# Side-chain changes in a nanobody directed at ApaG

The target is the bacterial protein ApaG. The site addressed by the nanobody (VHH) spans a set of β-strands and the loops beside them. Every structure and outcome here is computed, and none comes from a binding measurement.

Target sequence: MSAENKILIEVFPRYIADQSMPSAHKYAFAYTIKITNAGATAAKLISRHWLITDANGKVEDVRGEGVIGKTPYLKPGEEFTYTSGALIETAVGVMQGEYTMLSDSGENFDVPIPRFTLSIPRTLH

Starting nanobody: QLQLVESGGGLVQAGGSMRLSCAASRNIFLSAMGWHRQAPGKQRELVAKIELGETTYADSVKGRFTISRDNTKNTVYLQMNSLKVEDTAVYYCAALSYNSYKEYWGQGTQVTVSS

The predicted pose of the binder on its target:
Amino acid sequence: MSAENKILIEVFPRYIADQSMPSAHKYAFAYTIKITNAGATAAKLISRHWLITDANGKVEDVRGEGVIGKTPYLKPGEEFTYTSGALIETAVGVMQGEYTMLSDSGENFDVPIPRFTLSIPRTLH
Amino acid sequence: QLQLVESGGGLVQAGGSMRLSCAASRNIFLSAMGWHRQAPGKQRELVAKIELGETTYADSVKGRFTISRDNTKNTVYLQMNSLKVEDTAVYYCAALSYNSYKEYWGQGTQVTVSS
């Protein structure tokens, strides 16, 4: 990313036990994302693209306008935090994707979302 | 798409209890679920919601109302205890799908609390 268009992404996933039903192979997760404009130019988040892969290799492709019904506009130094959910059929999975941003300069640019693991809490060993 | 159907409303005496149910036409694992109400001449207000494992209640119902969900039946409940005349309203079930970011509303069920 250029110094004009520098977006930092932090992701904090967690398991949601009371919205899950392991006996039916339904595992619900929340993920909190913090988006920071560390660049010199304001930008607007206009769309998202997710690939969600479970432990069986099943892939869900999710595309949509904005996030949580919003298209946040971030001035340099501003941040936006949101939480959303994912449902997978296995106790472990992976999410990855990107946001498409529109800079005030009129340029569209993509921001990769770091790959992160969805996993139930469990005793290892 | 997602259809929500409320039931369990009716007439109840003040101090009484009532349980509302909201049946969803498909799974609700990735939906925030909630109850809103609208009294005559008033704006619709949030009563209770379950969102990402957390519950929220309007101050006016805390300690008296309990929201819960049954994932096996795709159903959300509102247990209403110690009912007051001021709780008289049409109660609506609502869902917000996280993946589609669409809101869904039921038709509503009337709750009337008589003194």

Numbering is sequential along each chain and follows no antibody scheme. In the starting model, binder F29 and L30 (CDR1) cover target M21, K26 and G85–L87. The backbone of binder L52 (CDR2) hydrogen-bonds to target R14 and Q19, and binder Y101 (CDR3) rests on target I68 and G69. Each variant is compared with the baseline, the best design so far.

## L96→I

Probably, L96→I leaves the nanobody binding about as tightly as before. Neither side chain at this CDR3 position keeps contact with the target, and the change is not retained.

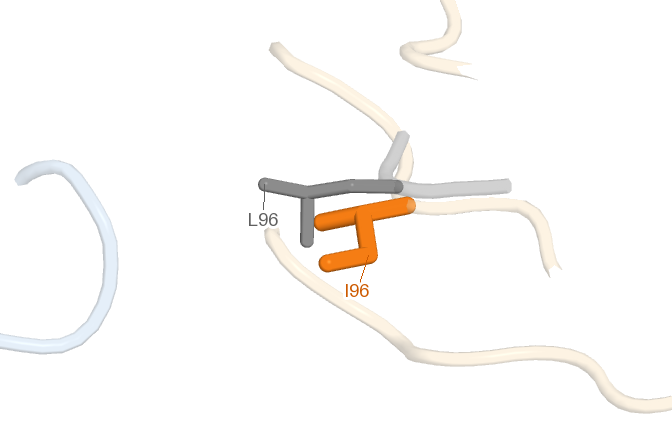
Binder L96→I is shown with the old side chain gray and the new one orange, while target residues, blue in other close-ups, are too distant to appear. The close-ups each come from a single predicted structure, whose polar contacts are dashed; a bond that most other predictions lack is treated as absent in the text.

## F29→V + Y98→F + Y101→F

As a result of these changes, predicted affinity falls sharply, and the binder cannot be placed reliably. Valine may be too short to replace binder F29 against target M21, K26 and L87. Both CDR3 tyrosines also lose their hydroxyls, so the cause is not isolated.

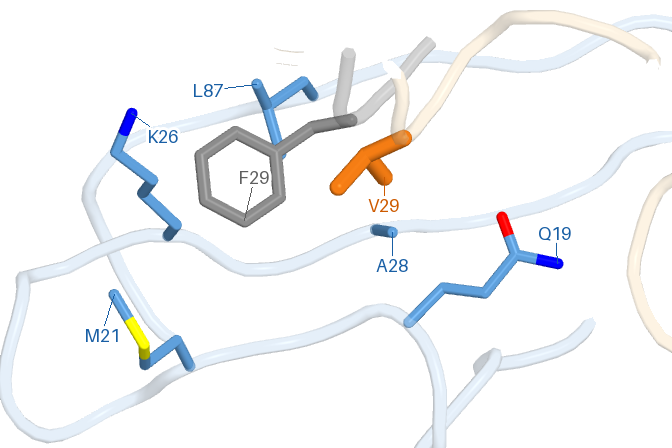
Binder F29→V is shown beside target Q19, M21, K26 and L87.

## L52→Y + Y98→G + Y101→G

In this variant, modelled recognition of the target is essentially intact. Binder Y52 keeps the backbone bonds and extends over target I16, A30, S84 and G85. Binder G101 only grazes target I68 and G69, but the backbones of binder G98 and S100 now bond to target S84 and G69, respectively. Gains and losses may cancel, and the baseline stands.

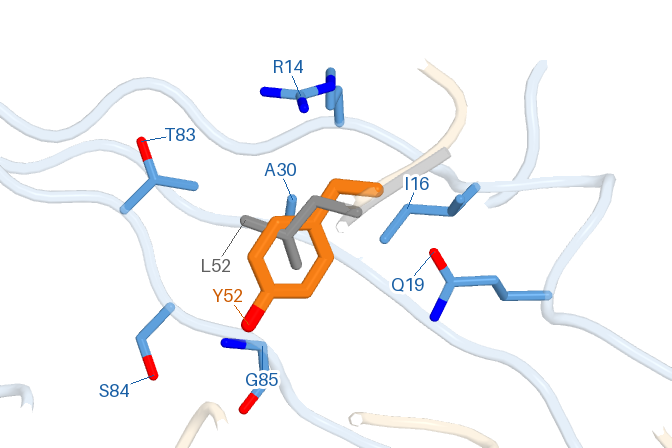
Binder L52→Y is shown with target R14, I16, Q19, A30 and T83–G85.

## F29→L + N99→Y

Predicted engagement of the target by this variant is about unchanged. Binder L29 keeps the contacts of phenylalanine, suggesting that a ring is unnecessary there. Binder Y99 in CDR3 only brushes the surface near target R48, as asparagine does, while binder Y101 gains a hydrogen bond to target S84. The starting design remains the baseline.

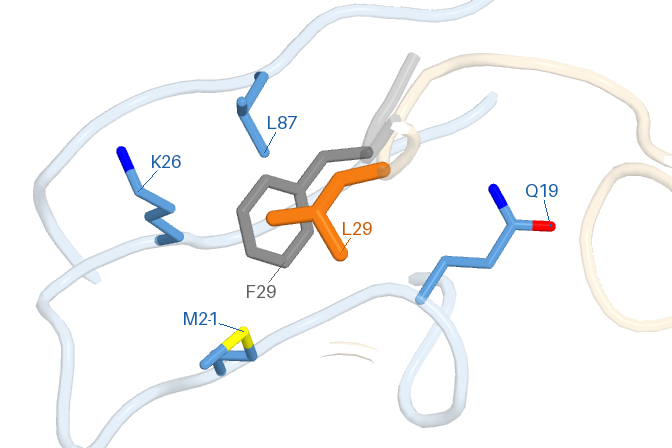
Binder F29→L is shown with target Q19, M21, K26 and L87.

## L30→T + N99→L + Y101→F

The prediction for this combination is a large setback, with no dependable binding geometry. Threonine offers less nonpolar surface than binder L30 for target G85–L87, which may contribute. Y101→F also appears in the earlier sharp loss, but neither variant separates its effect.

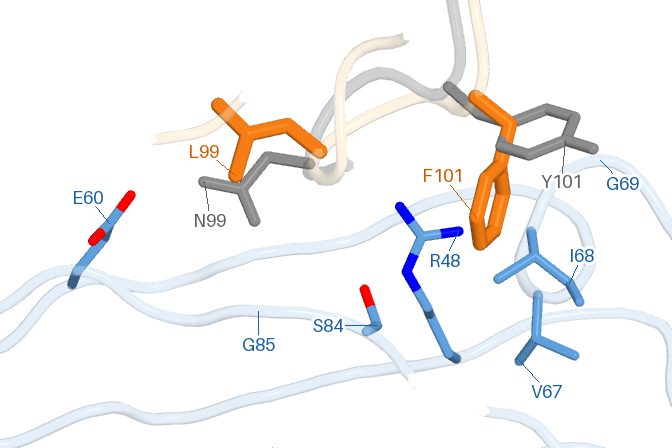
Binder N99→L + Y101→F is laid onto the baseline pose near target R48, E60, I68 and G69.

## L52→Q

Probably, L52→Q leaves the nanobody binding far less tightly, and the model finds no convincing placement. Glutamine could in principle keep the backbone bonds to target R14 and Q19. The likelier problem is a polar amide replacing the leucine that lies against target T83.

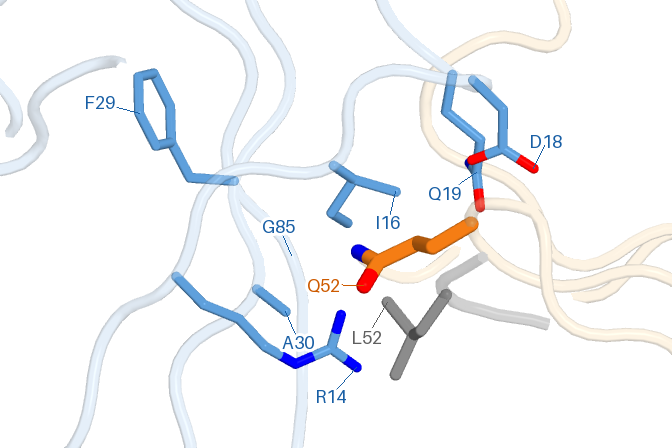
Binder L52→Q is laid onto the baseline pose near target R14, I16, Q19 and A30.

## S31→Y + S100→T

As a result of this pair, predicted affinity increases. Direct contacts explain little: binder Y31 in CDR1, like serine, only grazes target Q19, and T100 in CDR3 just reaches target I68 and G69. In this model, however, binder N99 hydrogen-bonds to target S84 and G85, and binder Y98 to target Q19, so CDR3 may be better seated. Both changes enter the baseline.

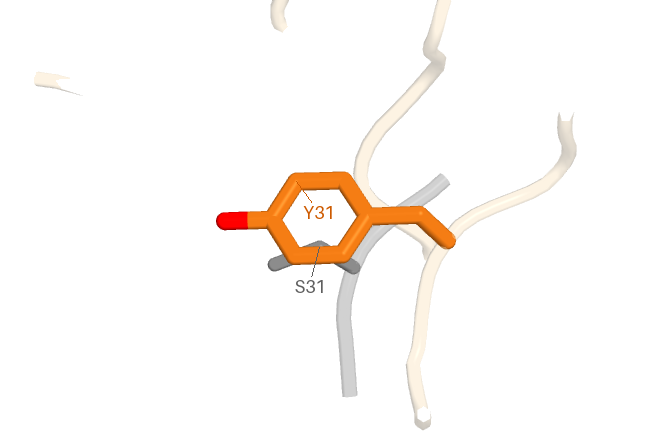
Binder S31→Y is shown with no target residue near enough to draw.

## F29→L + T56→D + N99→Y

In this variant, computed recognition stays about level. Binder Y99 gives up the asparagine's bonds to lie against target I52, E60, V62 and A86, with hydrogen bonds to target R48 and L87. Binder L29 preserves the CDR1 contacts, D56 in CDR2 stays off the target, and Y98 loses its bond to target Q19. The changes are not retained.

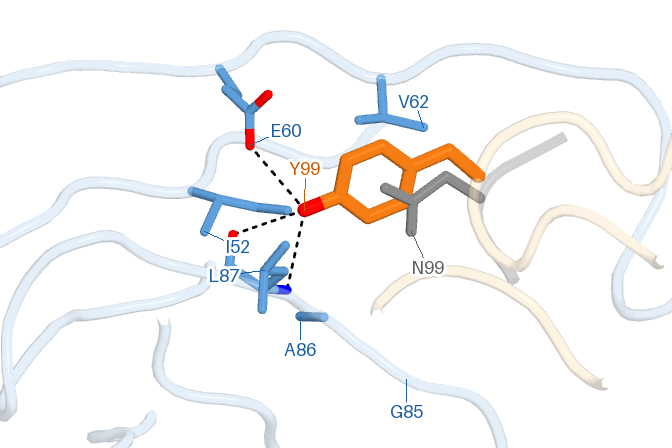
Binder N99→Y is shown near target I52, E60, V62 and A86, with the old binder laid onto the new pose.

## N99→Q

Predicted engagement by the N99→Q variant wanes. The hydrogen bonds to target S84 and the G85 backbone give way to glancing contact with target R48 and G85. The extra methylene plausibly carries the amide out of bonding position.

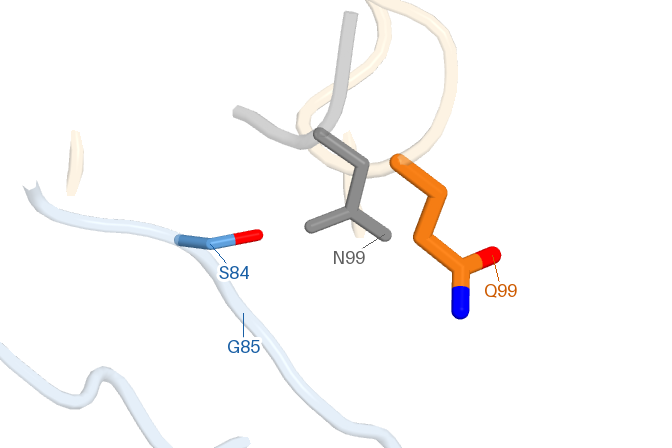
Binder N99→Q is shown beside target S84 and G85.

## L52→E + G53→A

The computed result for this CDR2 pair is a large setback, leaving no trustworthy pose. Glutamate puts a charge where leucine meets target T83, and alanine may restrict a backbone shape that glycine allows. The loss with L52→Q suggests that the first change could be enough.

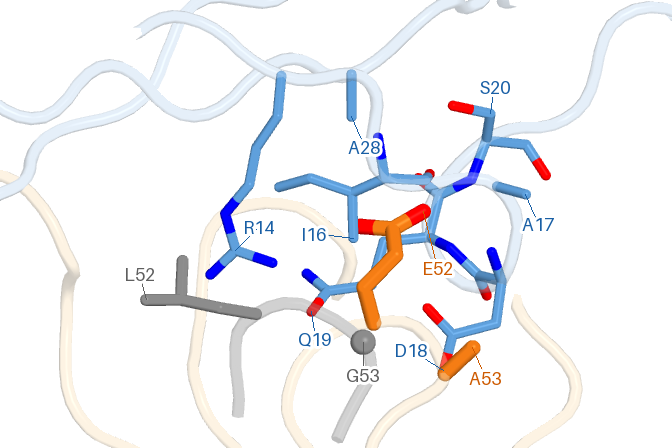
Binder L52→E + G53→A is laid onto the baseline pose near target R14, I16, D18 and Q19.

## L30→N + Y31→S

Probably, this pair leaves binding about as tight as in the baseline, which stays in place. Binder N30 keeps only target L87 from the leucine's patch, and S31 still grazes target Q19. Binder F29 and Y98 lose their bonds to target Q19, while binder N99 trades target S84 for E60. Broader packing by binder L52 may compensate.

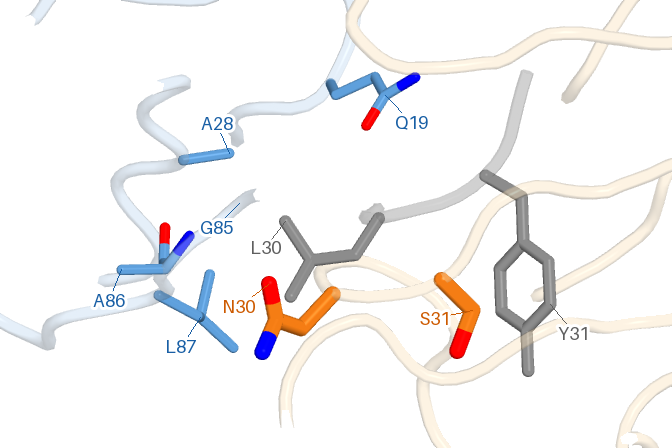
Binder L30→N + Y31→S is shown with target Q19, A28 and G85–L87.

## F29→I + L30→G + N99→Q

As a result of these changes, expected affinity decreases, and the binder's placement becomes uncertain. N99→Q is unfavorable alone. Reshaping the CDR1 side chains that cover target L87 may add to the loss, but their share is unknown.

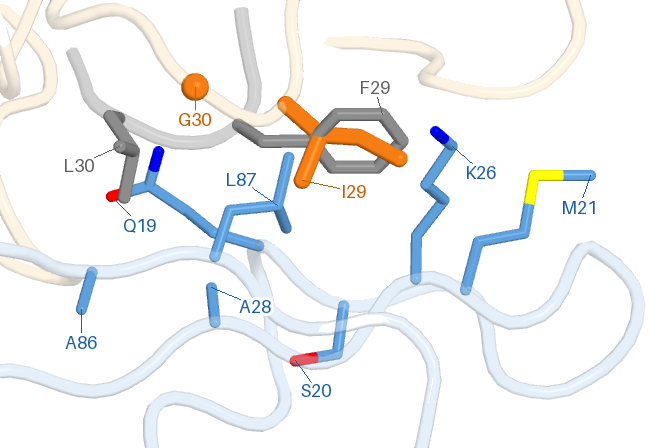
Binder F29→I + L30→G is shown near target M21, K26, A86 and L87.

## F29→L + L96→I + N99→Y

In this variant, predicted recognition is better, and all three changes join the baseline. Binder Y99 again exchanges the bonds to target S84 and G85 for the surface formed by target I52, E60, V62 and A86. This largely nonpolar patch suits a ring, while the tyrosine hydroxyl bonds to the target L87 backbone and its own backbone to target R48. Binder L29 keeps the phenylalanine's contacts, and I96 makes no lasting ones.

The neutral F29→L + T56→D + N99→Y variant has the same Y99 contacts, so they cannot be the whole explanation. I96 may help indirectly, or D56 may cancel a gain.

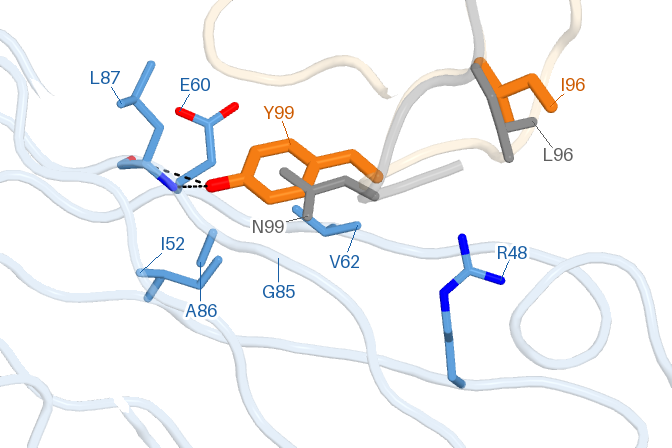
Binder N99→Y + L96→I is shown with target R48, I52, E60, V62 and L87, with the old binder laid onto the new pose.

## L30→V + Y98→Q + Y101→I

Modelled engagement by this variant drops steeply, and no reliable complex emerges. In the baseline, binder L30 meets target A86, Y98 covers target G85, and Y101 lies against target R48 and I68 while bonding to S84. Losing both rings may matter here, although an earlier variant tolerates glycines at both positions alongside L52→Y.

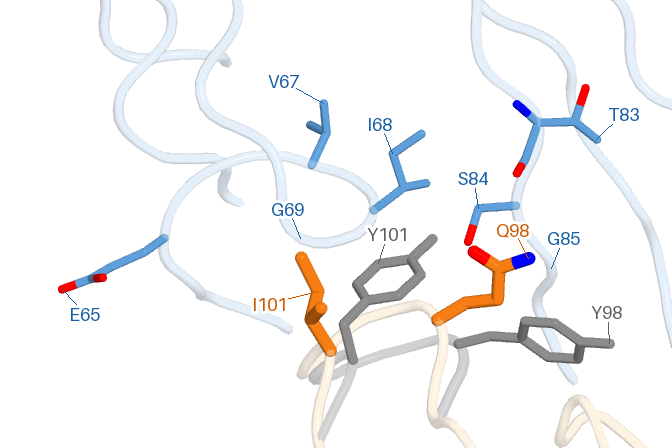
Binder Y101→I + Y98→Q is laid onto the baseline pose near target V67–G69 and T83–G85.

## T56→D

The prediction for T56→D is a setback. Neither residue holds a target contact, and binder L52 even gains one with target A30, so the contacts do not explain it. The result fits the idea that D56 masks a benefit when combined with F29→L + N99→Y.

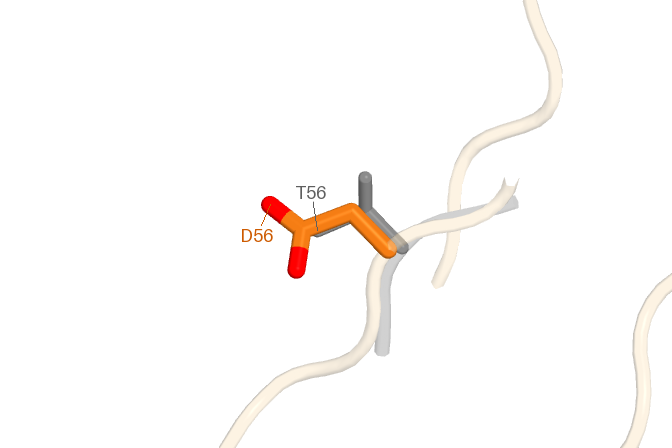
Binder T56→D is shown with no target residue within drawing range.

## Y99→R

Probably, Y99→R leaves the nanobody binding less tightly. Arginine keeps the backbone bond to target R48 and forms a salt bridge with target E60, but loses the ring's packing and the bond to target L87. Binder Y101 also loses its bond to target S84. The charge pair apparently does not repay these losses.

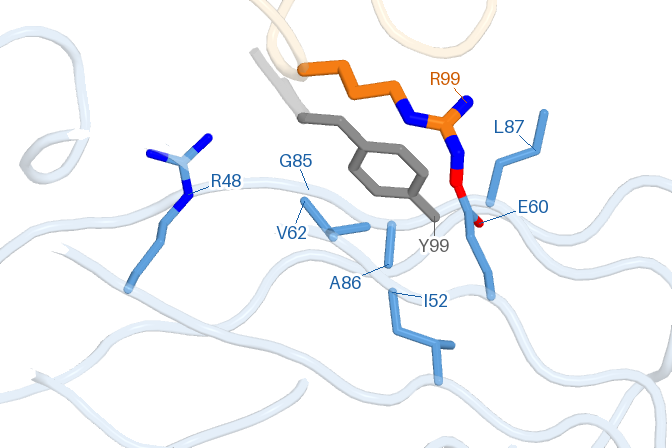
Binder Y99→R is shown with target R48, I52, E60, V62 and L87.

## S97→N

As a result of S97→N, predicted affinity increases, and the change is kept. Neither residue at this CDR3 position stays in touch with the target, so the effect is presumably indirect. Binder L52 gains contact with target A30 and framework R69 bonds to target Q19, while binder T72 leaves target M21.

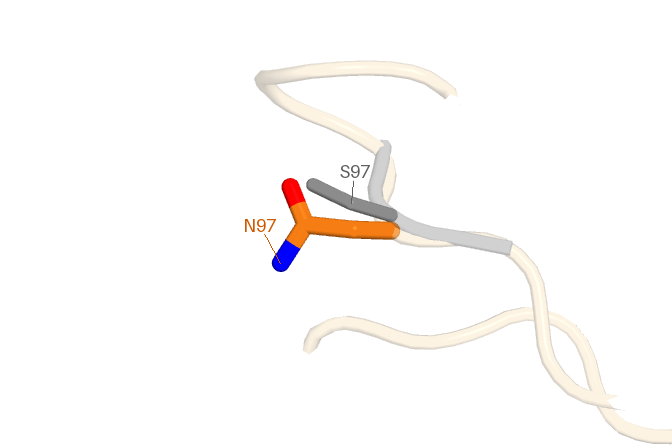
Binder S97→N is shown with no target residue close enough to appear.

## The resulting design and what the predictions favor

The best design carries F29→L + S31→Y + L96→I + S97→N + N99→Y + S100→T. It is predicted to be far better than the start, and its interface is modelled with confidence.

Final nanobody: QLQLVESGGGLVQAGGSMRLSCAASRNILLYAMGWHRQAPGKQRELVAKIELGETTYADSVKGRFTISRDNTKNTVYLQMNSLKVEDTAVYYCAAINYYTYKEYWGQGTQVTVSS

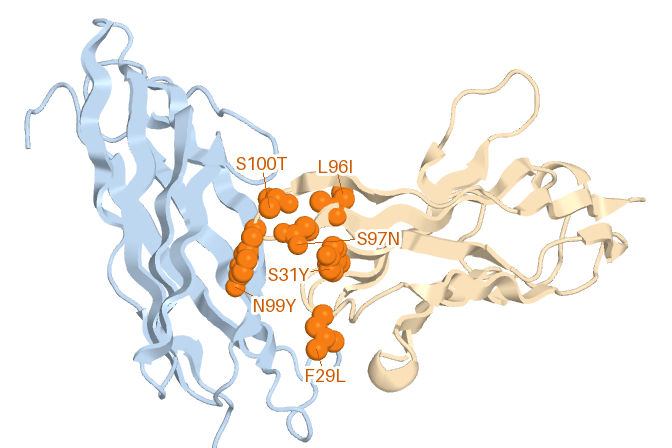
The final complex is shown with ApaG pale blue, the binder pale orange and the side chains that differ from the start as orange spheres.

In CDR1, the predictions favor leucine or phenylalanine at binder position 29, against target M21, K26 and L87. The β-branched valine and isoleucine appear there only in losing combinations. Binder L30 covers target A86 and L87, although asparagine is tolerated in one pairing. Position 52 in CDR2 favors a bulky hydrophobic side chain, leucine or possibly tyrosine, with its backbone bonded to target R14 and Q19. Framework R69 and N71 add hydrogen bonds to target Q19 and D18.

In CDR3, the favored arrangement places binder Y99 on the patch around target I52 and V62, Y98 over target G85, and Y101 by target R48, V67, I68 and S84. Binder Y31, I96, N97 and T100 accompany predicted gains with little direct contact. The predictions argue against glutamine and probably glutamate at binder position 52, aspartate at 56, and glutamine or arginine at 99, even though arginine offers a salt bridge.